Side-chain replacements in a nanobody designed against a colicin immunity protein

The target was a colicin immunity protein, with the sequence: MNKMNNKMLLVIREILQSRSSNNLHLVKCLSEGSCTKNEYKELMNLVAIELCDKGFDDTSEPTSYGLELEKIIDQLNHLIWQ

The starting nanobody, numbered sequentially along its chain, was: EVQLVESGGGLVQPGGSLRLSCAASGVTGGIYTWGWFRQAPGKGREFVATHSSFGTLDRTNYADSVKGRFTISRDNAGNSVYLQMNSLRAEDTAVYYCLFLLYDRGSSGYINNYWGQGTQVTVSS

Structure prediction before any mutation:
């Protein structure tokens, strides 16, 4: 079951605020499941950047935050290619 | 199987430049993001730069310590990523690792992370 829950929406909002604040409006289409394919791809791009930047500890293992980001990427991928 | 090969490291004087390369083989498609990390002796691995090209625009990000001096880029045709390092400083001395993040739909929904073996960069007068 690959549904975007409220926890994931909050994470994506925080990423948008820090990395692309002019795209905060995408949280609405994400919560409604109404983003365009390109909008979902942009969100996936930003989450992937966050994962690379902040999702690994100093021993190169995914943190619990990193694992949550991976789940978000998986759900965005399903929305893009469904 | 995806394999990564870094190259381009070496010994350089402060203020000098180097260009690191990382080539991926065995890539058959998917969603992917490149990263560069570095590890100085006795320290943990630290983030340097990211390049992601899934979406309407390419996205890059840099650690504050390298902004304005380092540039990440990629070769669409060759499945390679590059790190152009200018104005090098002694504190840039480290083993540099490339990271390849691949979403493989057959991997139970996890991102596959592939790390290179590293290339040494030494900045010394």
């Amino acid at each position: 079951m690959n549904k975007m829950n409220n926890k994931m929406l909050l994470v994506i909002r925080e990423i948008l605020q820090s990395r692309s604040s002019n795209n905060l409006h995408l949280v609405k289409c994400l919560s409604e499941g109404s983003c365009t394919k390109n909008e979902y791809k942009e969100l996936m791009n930003l989450v992937a950047i966050e994962l690379c930047d902040k999702g690994f500890d100093d021993t190169s293992e995914p943190t619990s935050y990193g694992l949550e980001l991976e789940k978000i990427i998986d759900q965005l991928n399903h929305l893009i290619w469904q | 199987e995806v394999q990564l090969v870094e190259s381009g490291g070496g010994l350089v004087q402060p203020g000098g430049s180097l260009r690191l390369s990382c080539a991926a083989s065995g890539v058959t498609g998917g969603i992917y993001t490149w990263g560069w990390f570095r590890q100085a002796p006795g320290k943990g691995r630290e983030f340097v730069a990211t390049h992601s090209s899934f979406g309407t625009l390419d996205r890059t990000n840099y650690a504050d310590s390298v902004k304005g001096r380092f540039t990440i880029s990629r070769d669409n045709a060759g499945n390679s990523v590059y790190l152009q390092m200018n104005s090098l400083r002694a504190e840039d001395t480290a083993v540099y690792y490339c990271l390849f993040l691949l979403y493989d739909r057959g991997s139970s929904g996890y991102i596959n992370n592939y790390w290179g073996q590293g290339t040494q960069v030494t900045v010394s007068s």

Binding was never measured, and every structure and outcome described here is a computational prediction.

The first design changed binder Leu101 to Tyr, at a CDR3 position that lay against target Leu51, Cys52 and Phe56. Computed binding went down sharply, and the starting sequence remained the template for further replacements. The variant could not be placed on the target with confidence. A plausible explanation is that this hydrophobic patch accommodated the shape of leucine but not a longer, rigid ring with a polar tip.

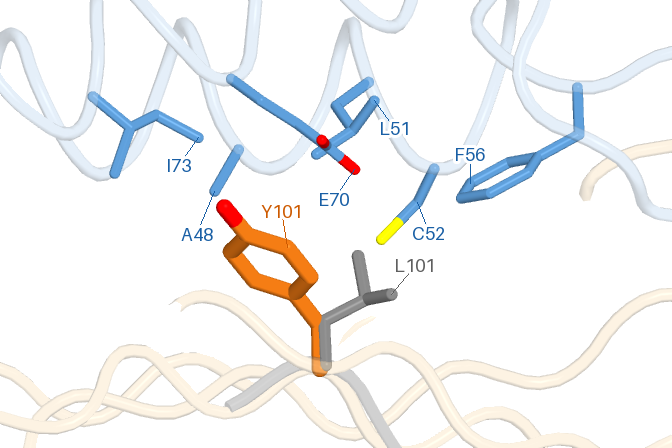
Binder Leu101 to Tyr near target Leu51, Cys52 and Phe56, with the old side chain in gray, the new one in orange and target residues in blue. Dashes in these pictures mark polar contacts in a single prediction; the description keeps to bonds found in a majority of the models.

Leu99 to Ala altered another CDR3 residue of the binder, one that touched target Phe56. This design came out far behind in the prediction and was dropped. Its binding geometry was also uncertain. Alanine has only a methyl group, so the replacement probably removed hydrophobic support for the target's ring or for the base of the loop.

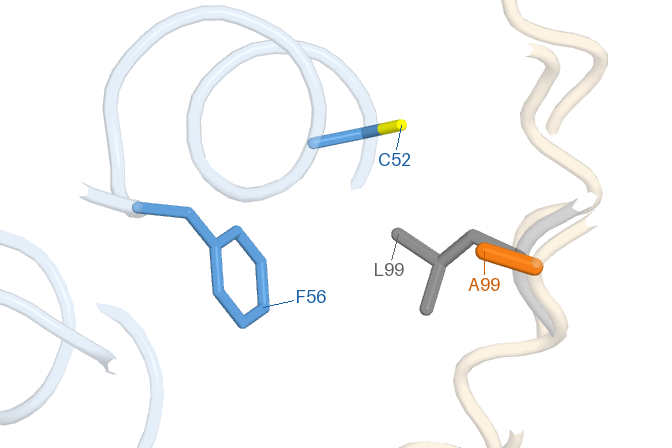
Binder Leu99 to Ala, with the variant superimposed on the earlier design's pose, beside target Cys52 and Phe56.

The next design combined Ser52 to Ala and Phe54 to Leu in the binder's CDR2. Ser52 had hydrogen-bonded to target Asn45 and touched Ile49, while Phe54 had rested on target Met44 and bonded to Asn45 through its backbone. The pair was superior by the score and became the template. Ala52 now sat against target Asn45 and Ile49, and Leu54 against Met44 and Asn45. Elsewhere, binder Thr33 reached target Ala48, binder Tyr103 reached target Met44, and the backbone of binder Ile111 bonded to target Asp74, although CDR3 lost some contact with target Leu51 and Phe56. The nanobody seemed to have settled differently, but this design could not separate the effects of the two replacements.

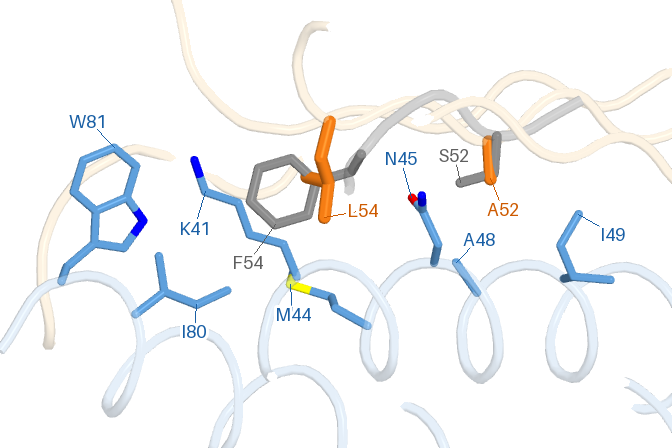
Binder Ser52 to Ala and Phe54 to Leu, with target Met44, Asn45, Ala48 and Ile49.

On the new template, Leu101 to Tyr was paired with Asp104 to Gly in CDR3. Binder Leu101 now only grazed target Leu51 and Cys52, and Asp104 made marginal contact with target Asn77. The combination was expected to hurt binding severely and was not kept. Tyr101 met target Leu51 and hydrogen-bonded to Glu70, and the Gly104 backbone bonded to target Asn77. However, binder Thr33 left target Ala48, and binder Arg45 lost its backbone bond with target Asp58 and its packing against Ser60. The larger ring may have gained local contacts by displacing the rest of the interface, though a more flexible loop could also have contributed.

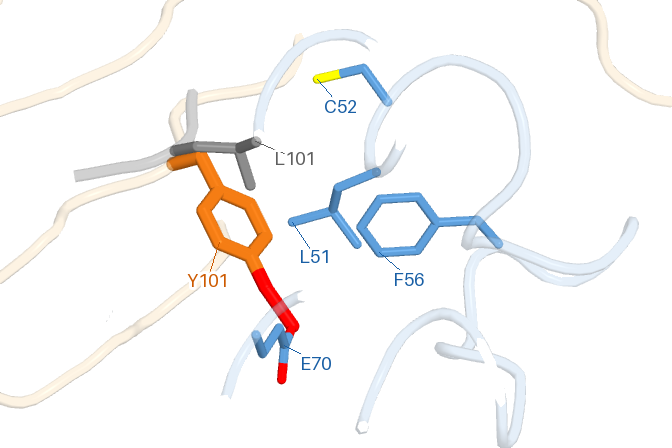
Binder Leu101 to Tyr among target Leu51, Cys52, Phe56 and Glu70.

In CDR1, binder Thr33, which rested on target Ala48, was changed to Gln. The result was far inferior by the score, so threonine stayed. No reliable arrangement of the complex emerged. Glutamine may have been too long and polar for a position so close to the target helix.

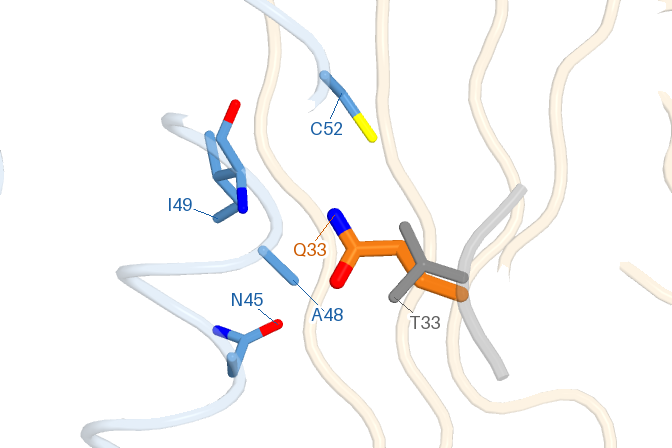
Binder Thr33 to Gln opposite target Asn45, Ala48, Ile49 and Cys52.

Ser107 to Thr changed a binder CDR3 residue whose backbone hydrogen-bonded to target His78. Computed binding was essentially unchanged, and the template kept serine. Thr107 made no persistent contact with the target, which suggested that this peripheral bond contributed little.

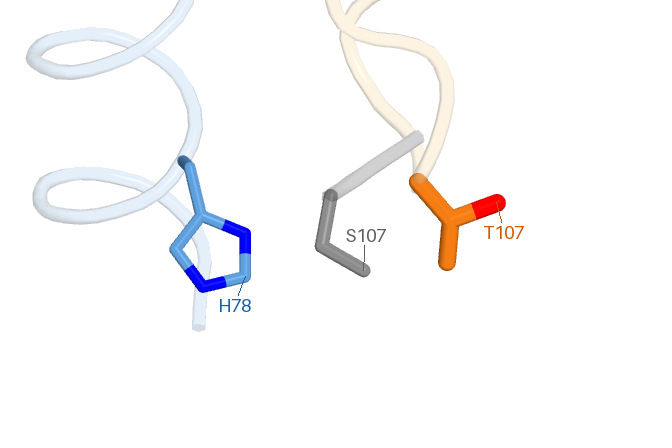
Binder Ser107 to Thr near target His78.

Another CDR2 design combined Leu57 to Gly with Arg59 to Lys. The backbone of binder Leu57 had bonded to target Asn45. Binder Arg59 had formed a salt bridge with target Glu42, hydrogen-bonded to Ser20 and lain along Leu46 and Ile49. The design came out behind in the prediction and was set aside. Lys59 preserved the salt bridge and touched target Asn45 and Ile49, but no longer Ser20 or Leu46, while Gly57 hardly reached Asn45. Either the looser backbone or the smaller charged group could have been responsible.

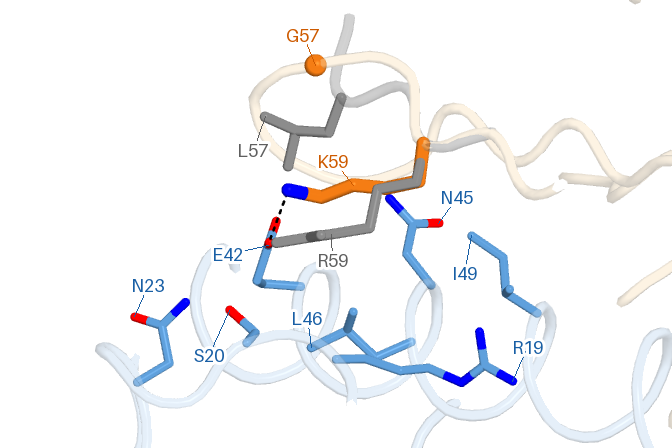
Binder Leu57 to Gly and Arg59 to Lys, with target Ser20, Glu42, Asn45, Leu46 and Ile49.

Leu101 to Phe and Arg105 to Phe were then made together in the binder's CDR3. The leucine had lightly touched target Leu51 and Cys52, and the arginine had leaned on target Trp81. Computed binding fell steeply, and neither replacement was retained. The predicted complex was too uncertain for contacts to be assigned. The result was consistent with poor tolerance of a ring at position 101, even without a hydroxyl, but the loss of Arg105 might have mattered too.

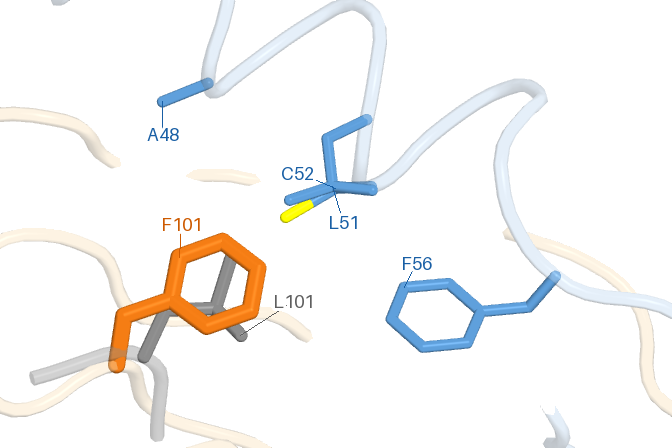
Binder Leu101 to Phe beside target Ala48, Leu51, Cys52 and Phe56.

Further along CDR3, binder Gly109, which brushed target Asp74 and His78, was changed to Pro. This replacement was expected to hurt, and glycine remained. Pro109 had only slight contact with target Asp74, and two bonds disappeared: that from the binder Ile111 backbone to Asp74, and that from binder Arg59 to target Ser20. Proline restricts backbone angles and may have disfavored the loop shape that presented Ile111.

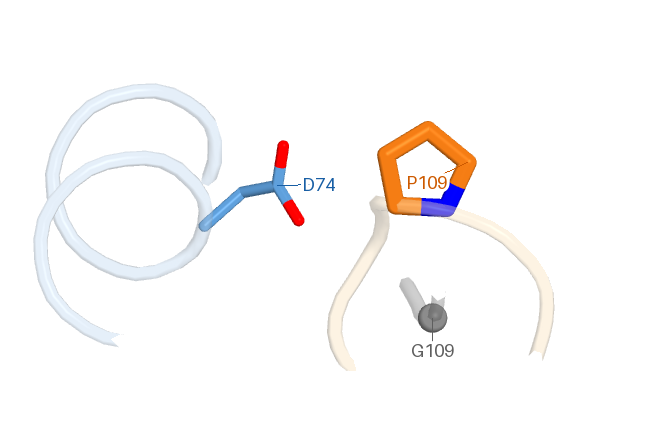
Binder Gly109 to Pro near target Asp74, with the old binder superimposed on the new pose.

Leu57 to Gly was next examined alone, at the binder position whose backbone bonded to target Asn45. It was inferior to the template by the score and was discarded. Gly57 again scarcely touched Asn45. In the binder framework, Arg45 lost its backbone bond with target Asp58 and its packing against Ser60, and Phe47 left target Cys52, although binder Leu101 regained target Phe56. Glycine was therefore enough to cause a predicted loss, perhaps by loosening CDR2. The separate effect of Lys59 remained unknown.

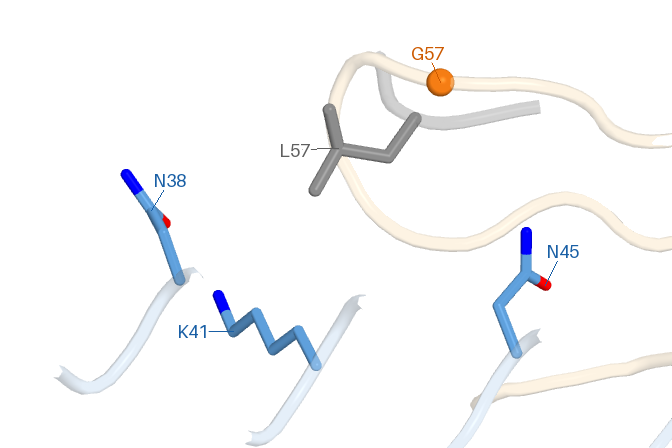
Binder Leu57 to Gly with target Asn38, Lys41 and Asn45.

Near the end of CDR3, binder Asn113, which hydrogen-bonded to target Glu70 in the template, was changed to Arg. Computed binding went up, and this design became the template. Arg113 formed a salt bridge with Glu70 and also lay against target Phe56 and Pro62. Arginine probably suited the site because its positive tip complemented the acid while its long side chain covered the neighboring nonpolar surface.

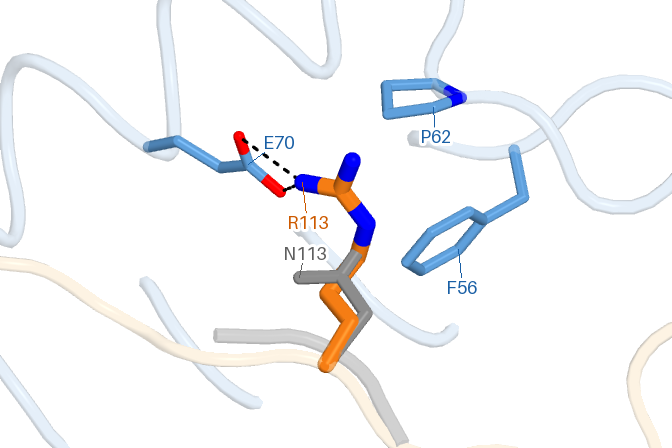
Binder Asn113 to Arg beside target Phe56, Pro62 and Glu70.

Leu54 to Thr altered the binder CDR2 residue that touched target Met44 and Asn45 and by now bonded to Asn45 through its backbone. The design came out about level in the prediction and was not adopted. Thr54 contacted target Lys41 instead. Binder Ile31 picked up target Met44, while the backbone of binder Gly55 lost its bond to Asn45. These gains and losses may have roughly cancelled.

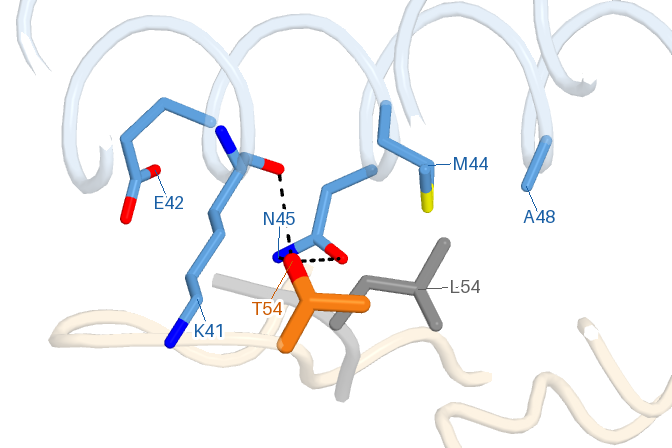
Binder Leu54 to Thr near target Lys41, Met44 and Asn45.

Binder Ala52, seated against target Asn45 and Ile49, was then changed to Tyr. The design finished far behind the template in the prediction, so alanine was kept. Tyr52 contacted target Lys41 and Asn45 and hydrogen-bonded to the Lys41 backbone. Binder Leu54 moved from target Met44 to Lys41 and Trp81, binder Thr33 lost target Ala48, and the bonding between binder Arg45 and target Asp58 was rearranged. The bulky ring seemed to push CDR2 out of its close fit with the helix, at a cost that the new contacts did not repay.

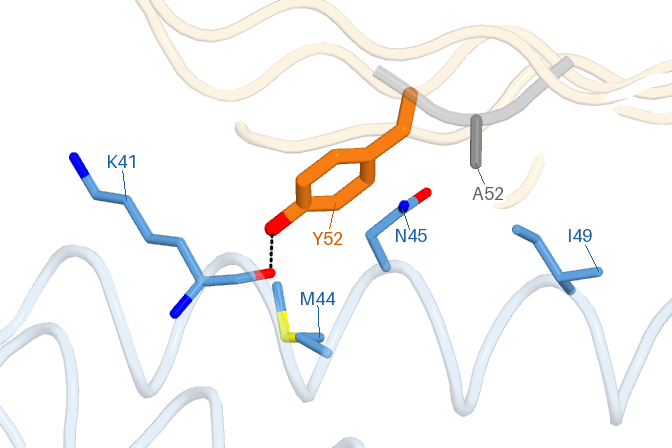
Binder Ala52 to Tyr with target Lys41, Met44, Asn45 and Ile49.

Thr50 to His in CDR2 was combined with Tyr103 to Phe in CDR3. Binder Thr50 had touched target Ile49 and Cys52, and binder Tyr103 had touched target Met44 and Ile73. Computed binding dropped by a wide margin, and the template was unchanged. Both new side chains kept the same partners, so their own contacts did not explain the result. Binder Leu57 and Arg59 gained contacts, but binder Thr33 lost target Ala48, binder Ala52 lost target Ile49, and the backbone bond between binder Arg45 and target Asp58 broke. Crowding by histidine was one possible cause, although neither replacement was tested alone.

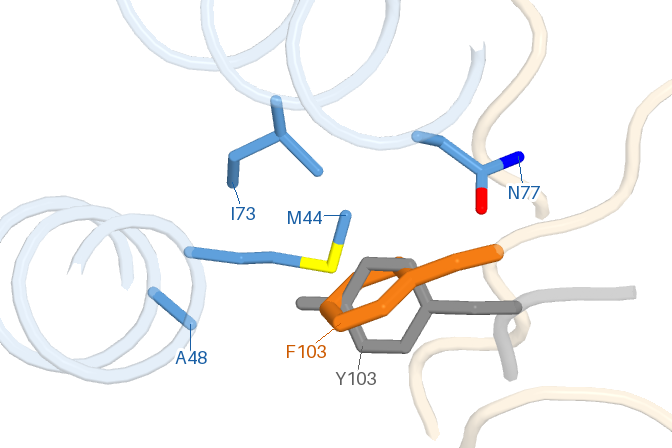
Binder Tyr103 to Phe among target Met44, Ala48, Ile73 and Asn77.

Leu54 to Phe returned the starting residue to the binder position that contacted target Met44 and Asn45. This design came out ahead in the prediction and became the template, with Ala52 and Arg113 still in place. Phe54 kept those contacts and the backbone bond to Asn45, and it extended to target Ala48. Binder Tyr103 also gained a hydrogen bond to target Asp74. The ring probably covered this part of the helix more fully than leucine or threonine. By inference, the earlier gain from the paired CDR2 replacements had come from Ala52, although the background now differed at position 113.

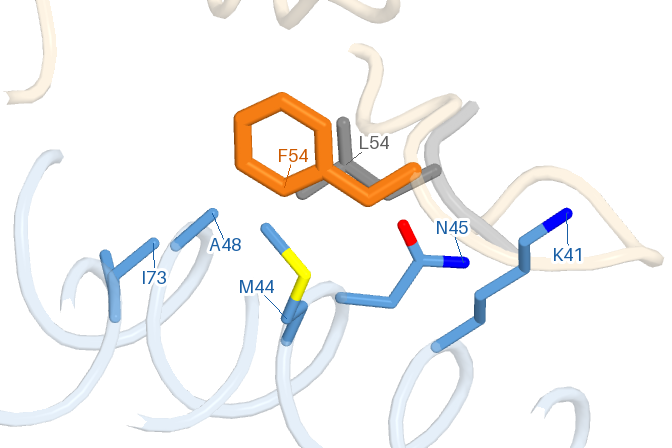
Binder Leu54 to Phe beside target Met44, Asn45 and Ala48.

Thr33 to Ala shortened the binder CDR1 side chain that rested on target Ala48. It was expected neither to help nor to hurt, and the template retained threonine. Ala33 only skimmed Ala48, while binder Arg59 gained contact with target Asn45. Together with the glutamine result, this suggested that staying small mattered more at position 33 than the contact itself.

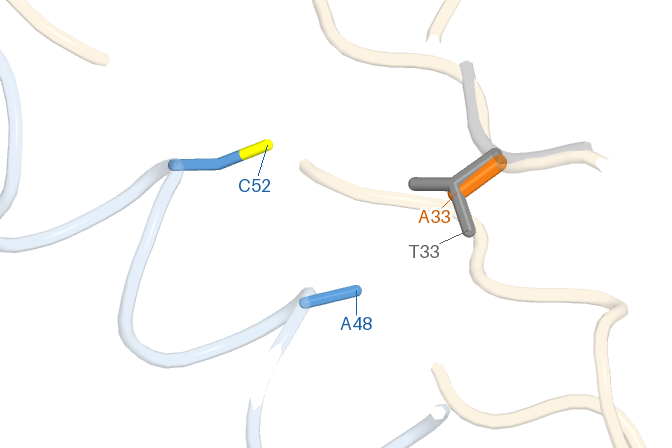
Binder Thr33 to Ala opposite target Ala48 and Cys52.

Leu101 to Ile altered the branching of the binder residue that lightly touched target Leu51 and Cys52. The design was inferior by the score, and leucine stayed. Ile101 made firmer contact with Leu51, but binder Phe37 in the framework lost target Phe56. Because the two side chains are equal in size, the position appeared sensitive to shape as well as bulk.

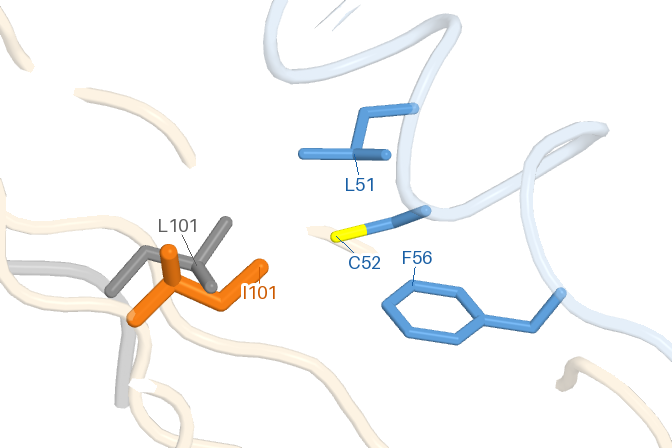
Binder Leu101 to Ile near target Leu51, Cys52 and Phe56.

The best design overall was the template obtained by restoring Phe54, which differed from the start only by Ser52 to Ala and Asn113 to Arg. It came out far ahead of the starting nanobody in the prediction, and its interface was modelled with confidence.

Its sequence was: EVQLVESGGGLVQPGGSLRLSCAASGVTGGIYTWGWFRQAPGKGREFVATHASFGTLDRTNYADSVKGRFTISRDNAGNSVYLQMNSLRAEDTAVYYCLFLLYDRGSSGYINRYWGQGTQVTVSS

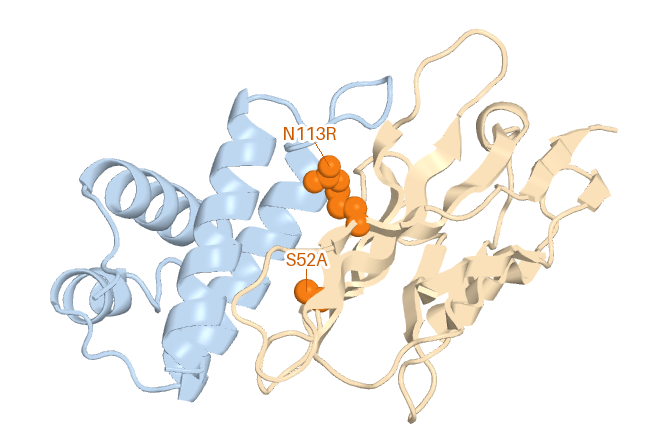
The whole final complex, with the target in pale blue, the binder in pale orange, and binder Ala52 and Arg113 as orange spheres.

Overall, the predictions favored a close fit along the target helix running from Glu42 to Asp53. On the binder, this meant a small residue at 52 against target Asn45 and Ile49, an aromatic ring at 54 over target Met44 and Ala48, and a small side chain at 33. The CDR2 backbone bonded to target Asn45, and binder Arg59 paired with target Glu42. Around target Cys52 and Phe56, the modelled interface was largely hydrophobic, with leucine preferred at binder positions 99 and 101 and further contacts from framework Phe37, Phe47 and Trp115, which were not varied. A long, positively charged side chain was favored at 113, where it could reach target Glu70, Phe56 and Pro62 together. Binder Tyr103 and Ile111 engaged target Ile73 and Asp74, and binder Arg45 held the target loop at Asp58 and Ser60.

The predictions disfavored glutamine at binder position 33, a bulky ring at 52, glycine at 57, truncation at 99, a ring or altered branching at 101, proline at 109, and the combination of His50 with Phe103. Several designs gained local contacts yet fell behind while losing others far from the replacement, so the favored side chains appeared to be those that fitted their own site without unseating the wider interface.